An aspartate at the end of a helix stood out on the target, an ester cyclase from unclassified Bacteroidota, because two loops of the starting nanobody, CDR2 and CDR3, converged on it. All structures and binding outcomes described here are computational predictions, and none has been measured.

Target sequence: MLHFWAQSGHRLPCSAGTRDKYLGAASPRHSPPRLMNAPTRTVRAFFEALNDHDADRAAQHVDPAYHGVDATRSALTVSREEARDEIRAGLTAFPDAVFTVEQCVAEPPYVSVYWTMEATHEGSFLNLPTTHRPVSVSGTGLFTVEDKQILHAVHLWSLAGLMRSAGLLPDLLDGSASPLDSTGPGE

Starting nanobody: QVQLQESGGGLVQAGGSLRLSCAASGNIDSDYAMGWYRQAPGKERELVAGIYSDGLANYADSVKGRFTISRDNAKNTVYLQMNSLKPEDTAVYYCAVSDNGGLKLLRNIKYWGQGTQVTVSS

Predicted starting complex, target first:
């Protein structure tokens, strides 16, 4: 079952930049197009602001009437200000977080993004004990962009991946270590 | 491989102006964020100004209204126009490039210039 799912899809990068994150591996399928559509530029600017750890600038790309769904947590965000505050809280918990837009597909006004985040778990997040461990998380976002601002988003991301890399869950696909046996700094 | 070359530094009287340039040799994606850091003796390196893929700029509070960052994508060059210079602006100025937009975190800087000295005499 997992083997079939892992091999069955083709990915269609939209405007993701060329990255050297895979040393000697596969070439990127496409260079970033220079004529990126306006919704894609808004979403890229939003992720750039996240990587600058600037919640206020991220919010400049969010419509005042924003409505967001975090499908992973079944949580709603119903204003730009609430989105900004949630971004600030996340960046506080992961003060070295770096997001990579791995692929995106655009059909304006919609932009779909596959992203990864690398960080160190240094603050309180979801009542999890702070682990001080490196964490790696992947996720997707479906963005609706109007008038150069994000009006709506649906986020789905790997909470189990976060917990596993933080040492709080066993590694279900790679075998046998308990969350505490993988030894990082711990808490 | 990318190399950054700064120019335009020097000695200037307080109240004067300088324009710094940073030309990239090699292939830089026009969507990379570019900026200027400075480091005075005995101080930490600080972000002075950044320009991002959407054309927005960010400035340190100490330089707002006096400094302007701009970029020429055809020449892969970023500029810092520094007006109304003060002795406290004296520092080595470094060009910085990030491929993920993260100019405020030093770990996100992918390429650094060698630095150009700016000295503002009172």

Numbering runs sequentially along each chain and follows no antibody scheme. The aspartate, target Asp52, was hydrogen-bonded by binder Tyr52 and by the backbone of binder Leu103 and Lys104. Nearby, target Glu48 engaged binder Ser53, while target Asn51 engaged binder Asn100 and Asn108. Each design was made from the running best, initially this nanobody, and compared with it.

## Design 1: Tyr52 and Gly102

Together, p.Tyr52His in CDR2 and p.Gly102Ala in CDR3 were predicted to impair binding severely. The tyrosine had packed against and hydrogen-bonded to target Asp52 and Arg57, while the glycine grazed target Asn51 and Asp52. The variant could not be placed reliably. Histidine may fall short of the tyrosine's partners, or the added methyl may crowd the loop.

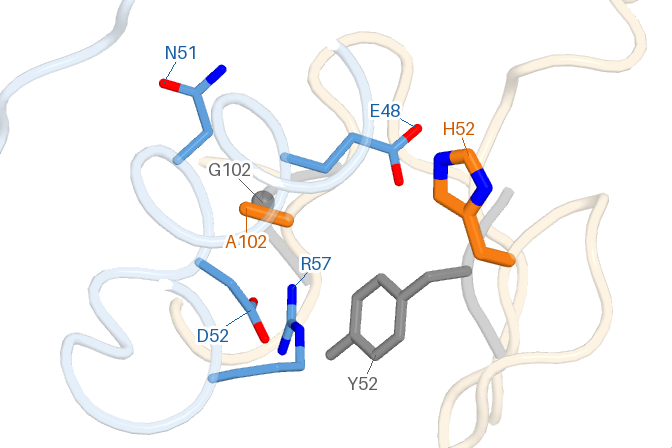
The p.Tyr52His and p.Gly102Ala variant is laid onto the earlier pose, with old side chains gray, new ones orange, and target Glu48, Asn51, Asp52 and Arg57 blue. Only one of the repeated predictions is pictured each time, with dashes for its possible hydrogen bonds; the description keeps to bonds found in a majority of the models.

## Design 2: Asp99 and Asn100

With p.Asp99Tyr and p.Asn100Ile in CDR3, predicted binding was much weaker. Binder Asp99 had no consistent partner, but its neighbor Asn100 lay against target Asn51 and made a backbone hydrogen bond to it. No dependable pose emerged, so the cost could not be assigned to either of the more hydrophobic replacements.

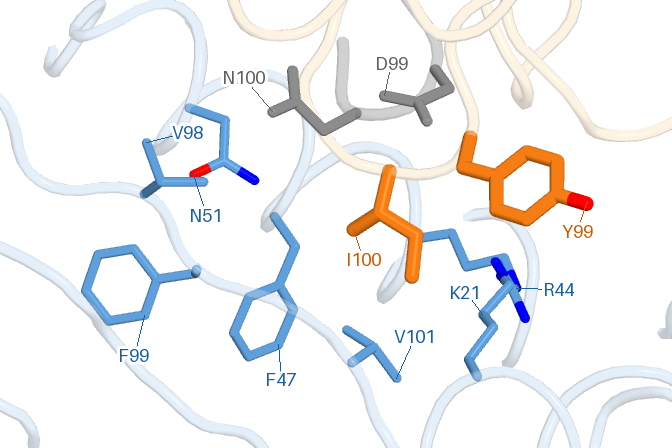
Substitutions p.Asp99Tyr and p.Asn100Ile appear with target Arg44, Phe47, Asn51 and Val98.

## Design 3: Leu105

The CDR3 substitution p.Leu105Phe was predicted to improve binding greatly, and this design became the running best. Leucine had only brushed target Asn51, His53, Pro95 and Asp96, whereas phenylalanine settled against target Asp52 and His53. Its broad, flat ring probably covered the end of the helix better than a branched chain could.

The pose also shifted. Binder Asp31 exchanged packing against target Arg44 for Met36, and binder Arg107 reached target Val98. Binder Asp54 lost its hydrogen bond to target His61, and binder Lys104 lost its salt bridge to the target's own Asp54.

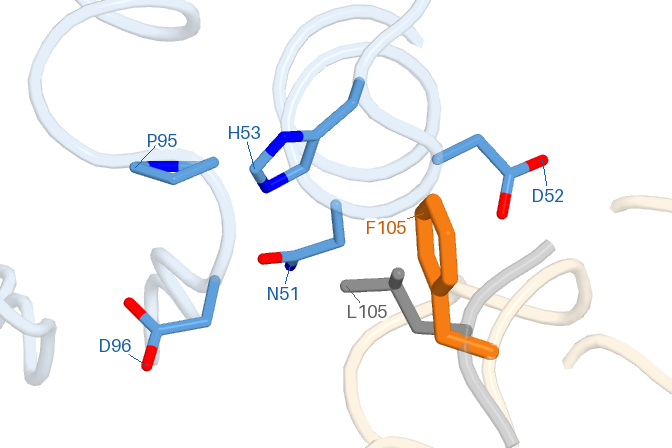
Substitution p.Leu105Phe is shown with target Asn51, Asp52, His53, Pro95 and Asp96.

## Design 4: Leu56 and Asn100

Pairing p.Leu56Ile in CDR2 with p.Asn100Val in CDR3 was predicted to be strongly deleterious. The leucine had rested on target Arg57 and the asparagine on target Asn51, but the new contacts were too uncertain to read. As in design 2, a branched hydrophobic residue replaced the asparagine, which cast suspicion on that change without isolating it.

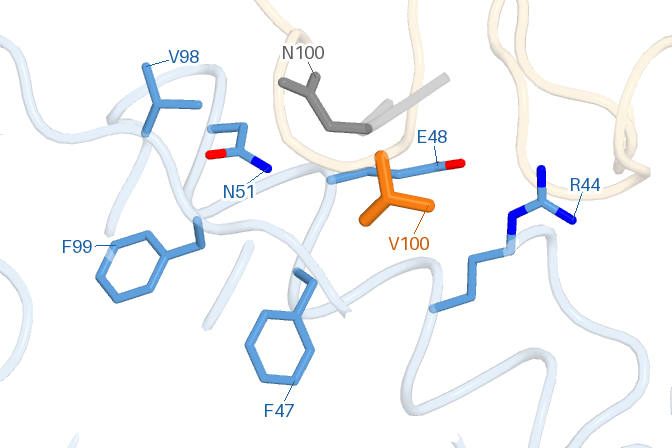
Substitution p.Asn100Val is overlaid on the earlier pose beside target Arg44, Phe47, Glu48 and Asn51.

## Design 5: Asp54 and Gly101

After p.Asp54Phe in CDR2 and p.Gly101Arg in CDR3, predicted binding was far weaker. Binder Asp54 had packed against target Ala45, close to the like charge of target Glu48, and the glycine had skimmed target Glu48 and Asp52. Removing an acid and adding a base suited this acidic patch on paper, yet no convincing pose resulted. The bulk of either newcomer may have outweighed any electrostatic benefit.

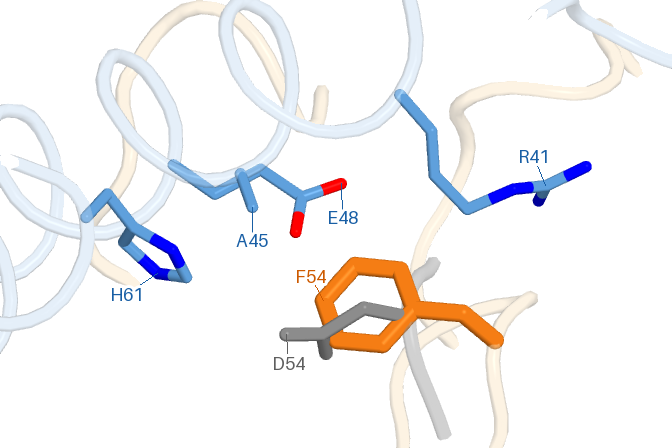
Substitution p.Asp54Phe is superimposed on the earlier pose with target Arg41, Ala45, Glu48 and His61.

## Design 6: Gly101 and Asn108

The CDR3 pair p.Gly101Asp and p.Asn108Ser was predicted to impair binding sharply. The asparagine had hydrogen-bonded to the backbone of target Asn51, which the shorter serine might not reach. Aspartate at the glycine's position could also be repelled by target Glu48 and Asp52. Without a trustworthy pose, both explanations remained conjecture.

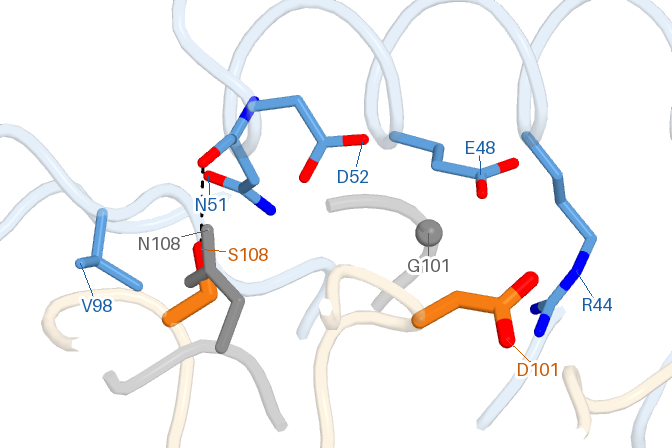
Substitutions p.Gly101Asp and p.Asn108Ser are drawn with target Glu48, Asn51, Asp52 and Val98.

## Design 7: Gly101 and Asn108 revisited

At the same positions, p.Gly101Glu and p.Asn108Thr were predicted to be highly deleterious. In a shifted pose, both new side chains lay against target Val98, and the glutamate hydrogen-bonded to target Thr100. However, the bond from binder position 108 to target Asn51 disappeared, along with binder Asn100's packing there and the salt bridge from binder Asp31 to target Arg44. The new contacts apparently did not repay the loosened hold on the helix.

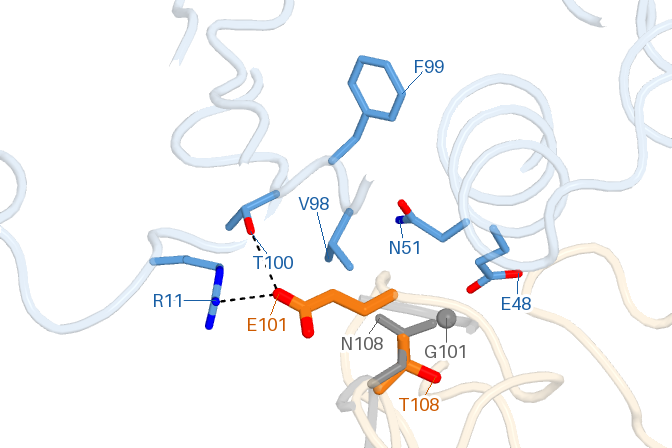
Substitutions p.Gly101Glu and p.Asn108Thr appear with target Glu48, Asn51, Val98 and Thr100.

## Design 8: Ser53

On its own, p.Ser53Lys in CDR2 made predicted binding much weaker. Serine had hydrogen-bonded to target Glu48 through both backbone and hydroxyl. Lysine offered a complementary charge, but the variant found no reliable placement. This position probably needed a short donor at close range, which a long, flexible lysine could not supply.

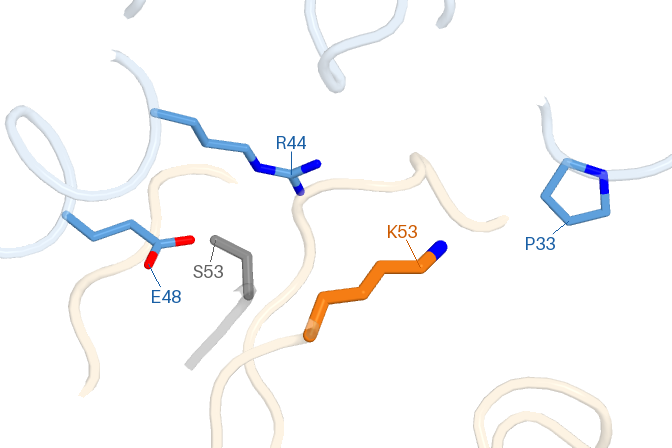
Substitution p.Ser53Lys is laid onto the earlier pose with target Pro33, Arg44 and Glu48.

## Design 9: Ala33 and Gly102

Combining p.Ala33Ser in CDR1 with p.Gly102Leu in CDR3 was predicted to impair binding greatly. Both original residues had lightly touched target Glu48, and the glycine also approached target Asn51 and Asp52. The variant's pose was uncertain. Both replacements of binder Gly102 had now fared badly, suggesting tight space or a backbone shape that favors glycine, although neither was made alone.

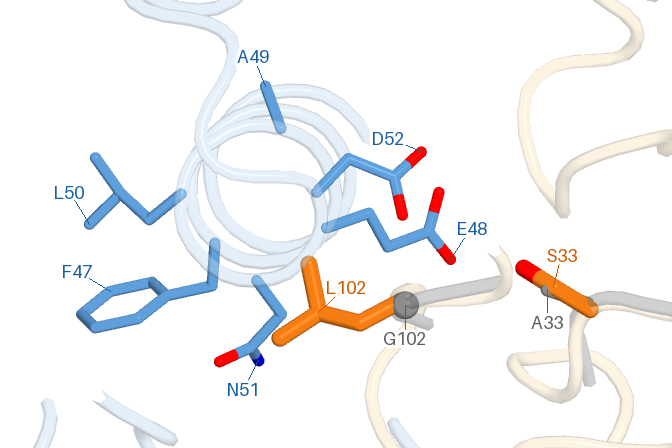
Substitutions p.Ala33Ser and p.Gly102Leu are overlaid on the earlier pose along target Phe47 through Asp52.

## Design 10: Tyr32

In CDR1, p.Tyr32Arg was predicted to be neutral and was not carried forward. Tyrosine and arginine alike made only glancing contact with target Arg44, which may explain the tolerance. Elsewhere, binder Asp31 switched its salt bridge from target Arg44 to Arg41, and binder Arg107 lost its hydrogen bond to the backbone of target Asp96.

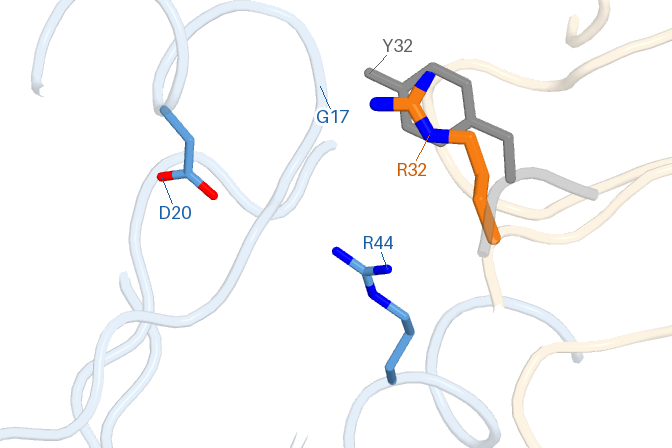
Substitution p.Tyr32Arg is shown with target Gly17, Asp20 and Arg44.

## Design 11: Phe105

With p.Phe105Asn in CDR3, predicted binding was weaker. The ring had covered target Asp52 and His53, whereas asparagine kept no stable contact. Binder Lys104 also ended up near the like charge of target Arg57. Together with the earlier leucine, this suggested that position 105 needed a large, flat side chain to meet the surface well.

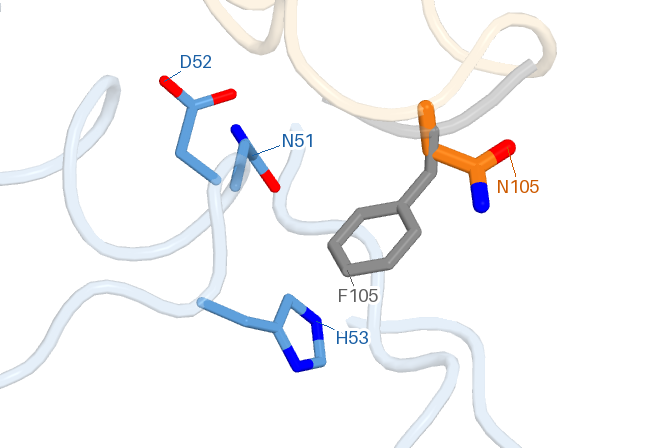
Substitution p.Phe105Asn is drawn with target Asn51, Asp52 and His53.

## Design 12: Asn100

The single substitution p.Asn100Trp in CDR3 was predicted to be severely deleterious. Asparagine had fitted against target Asn51, and tryptophan left no credible pose. Here the position was finally isolated. Bulk could explain this result, but the isoleucine and valine designs also fared badly, so a preference for a compact polar side chain fitted all three better.

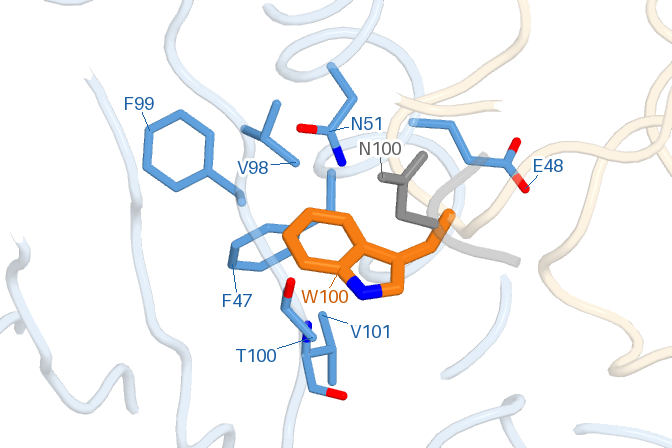
Substitution p.Asn100Trp is superimposed on the earlier pose among target Phe47, Asn51, Val98 and Val101.

## Design 13: Leu103

Further along CDR3, p.Leu103Phe was predicted to impair binding heavily. The backbone hydrogen bond to target Asp52 survived, but other contacts rearranged. Binder Lys104 gained packing against target His53, binder Phe105 traded target Asp52 for Asp96, and binder Asp54 came away from target Ala45. The extra ring may have acted indirectly, by unseating its neighbors.

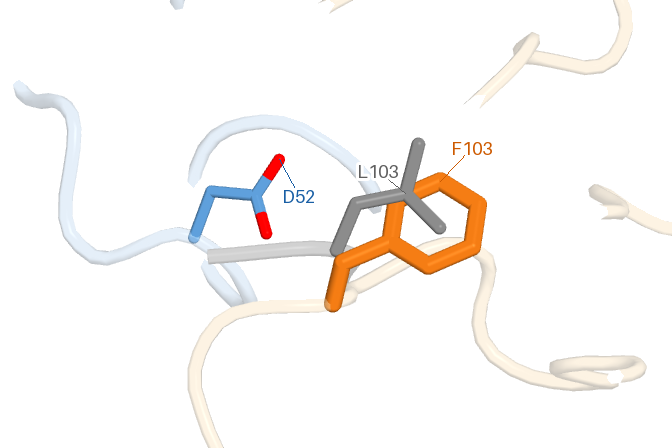
Substitution p.Leu103Phe appears beside target Asp52.

## Design 14: Lys104 and Phe105

When p.Lys104Leu and p.Phe105Tyr were combined in CDR3, predicted binding was far weaker. Leucine preserved the lysine's packing and backbone hydrogen bond with target Asp52. Tyrosine also lay against that aspartate but no longer against target His53. The pose moved, and binder Arg107 lost its bond to the backbone of target Asp96. The added hydroxyl may have displaced the ring, though the leucine could not be ruled out.

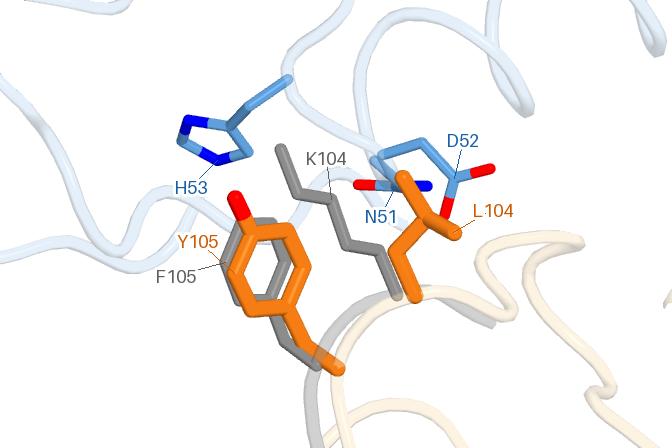
Substitutions p.Lys104Leu and p.Phe105Tyr are shown with target Asn51, Asp52 and His53.

## Design 15: Asp99 and Lys104

The CDR3 pair p.Asp99Glu and p.Lys104Val was predicted to be beneficial, and both joined Phe105 in the running best. Glutamate, one methylene longer than the unpartnered aspartate, formed a salt bridge with Arg11 in a target loop. Valine kept the packing and backbone hydrogen bond with target Asp52, so neither contact required a positive charge.

Elsewhere, binder Asp31 gained packing and a salt bridge with target Arg41, binder Ala33 settled against target Glu48, and binder Asp54 no longer sat close to that glutamate's charge. In exchange, binder Asn100 lost its packing against target Asn51, and binder Arg107 its bond to the backbone of target Asp96. The longer acid was a plausible contributor, but neither substitution was tried alone.

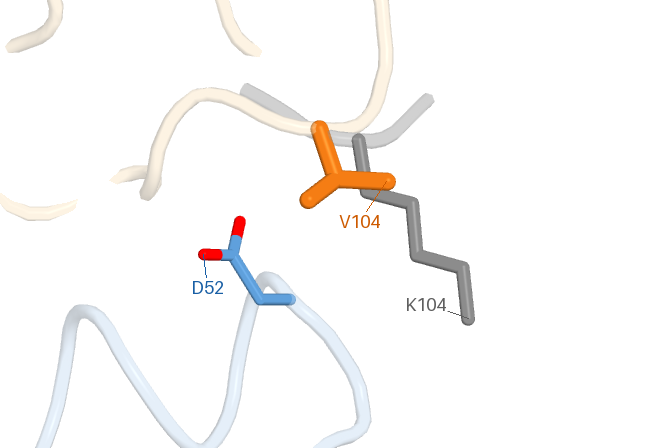
Substitution p.Lys104Val is drawn beside target Asp52.

## Design 16: Leu56

In CDR2, p.Leu56Phe left predicted binding essentially unchanged, and leucine was retained. Both side chains rested on target Arg57. Aromatic rings can stack well on arginine, but this one seemed to add nothing beyond what leucine already provided.

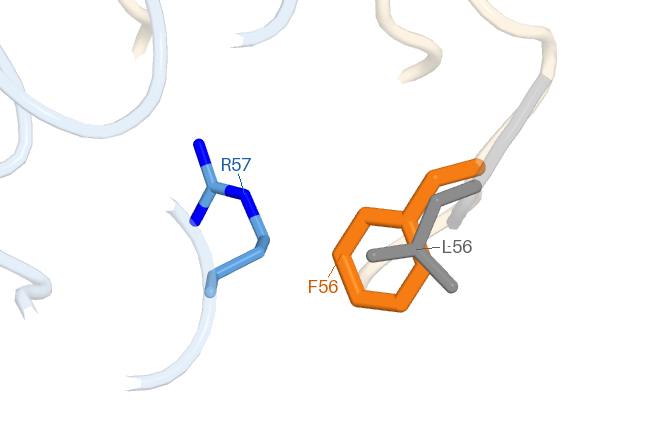
Substitution p.Leu56Phe appears with target Arg57.

## What the predictions favor

The overall best was design 15, carrying p.Asp99Glu, p.Lys104Val and p.Leu105Phe. Its interface was modelled with confidence, and its predicted binding was much stronger than that of the starting nanobody.

Final nanobody: QVQLQESGGGLVQAGGSLRLSCAASGNIDSDYAMGWYRQAPGKERELVAGIYSDGLANYADSVKGRFTISRDNAKNTVYLQMNSLKPEDTAVYYCAVSENGGLVFLRNIKYWGQGTQVTVSS

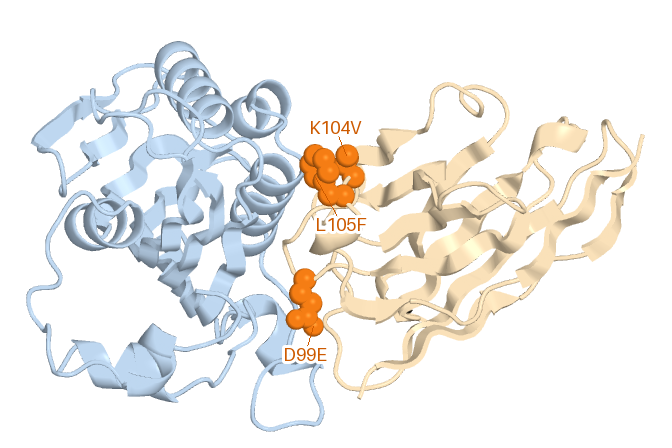
The whole final complex shows the target in pale blue and the binder in pale orange, with the substituted Glu99, Val104 and Phe105 side chains as orange spheres.

The predictions favored a binder that held the target helix at Glu48, Asn51 and Asp52 through close hydrogen bonds, many involving backbone. Small binder residues, Ala33 and Ser53, met target Glu48. The compact, polar Asn100 and Asn108 of the binder met target Asn51, while binder Tyr52 and the backbone at 103 and 104 met target Asp52. Phenylalanine at binder position 105, lying across target Asn51, Asp52 and His53, gave the clearest single gain.

Around that core, the favored design matched binder acids at 29, 31 and 99 with target Arg44, Arg41 and Arg11, respectively. Binder position 104 accommodated valine, 56 took leucine or phenylalanine, and 32 took tyrosine or arginine.

The predictions argued against lysine at binder position 53, hydrophobic replacements at 100, phenylalanine at 103 and a small polar residue at 105. They also favored keeping binder Tyr52, Gly101, Gly102 and Asn108, although that evidence came only from paired substitutions. At the acidic center of this site, close fit appeared to matter more than added positive charge.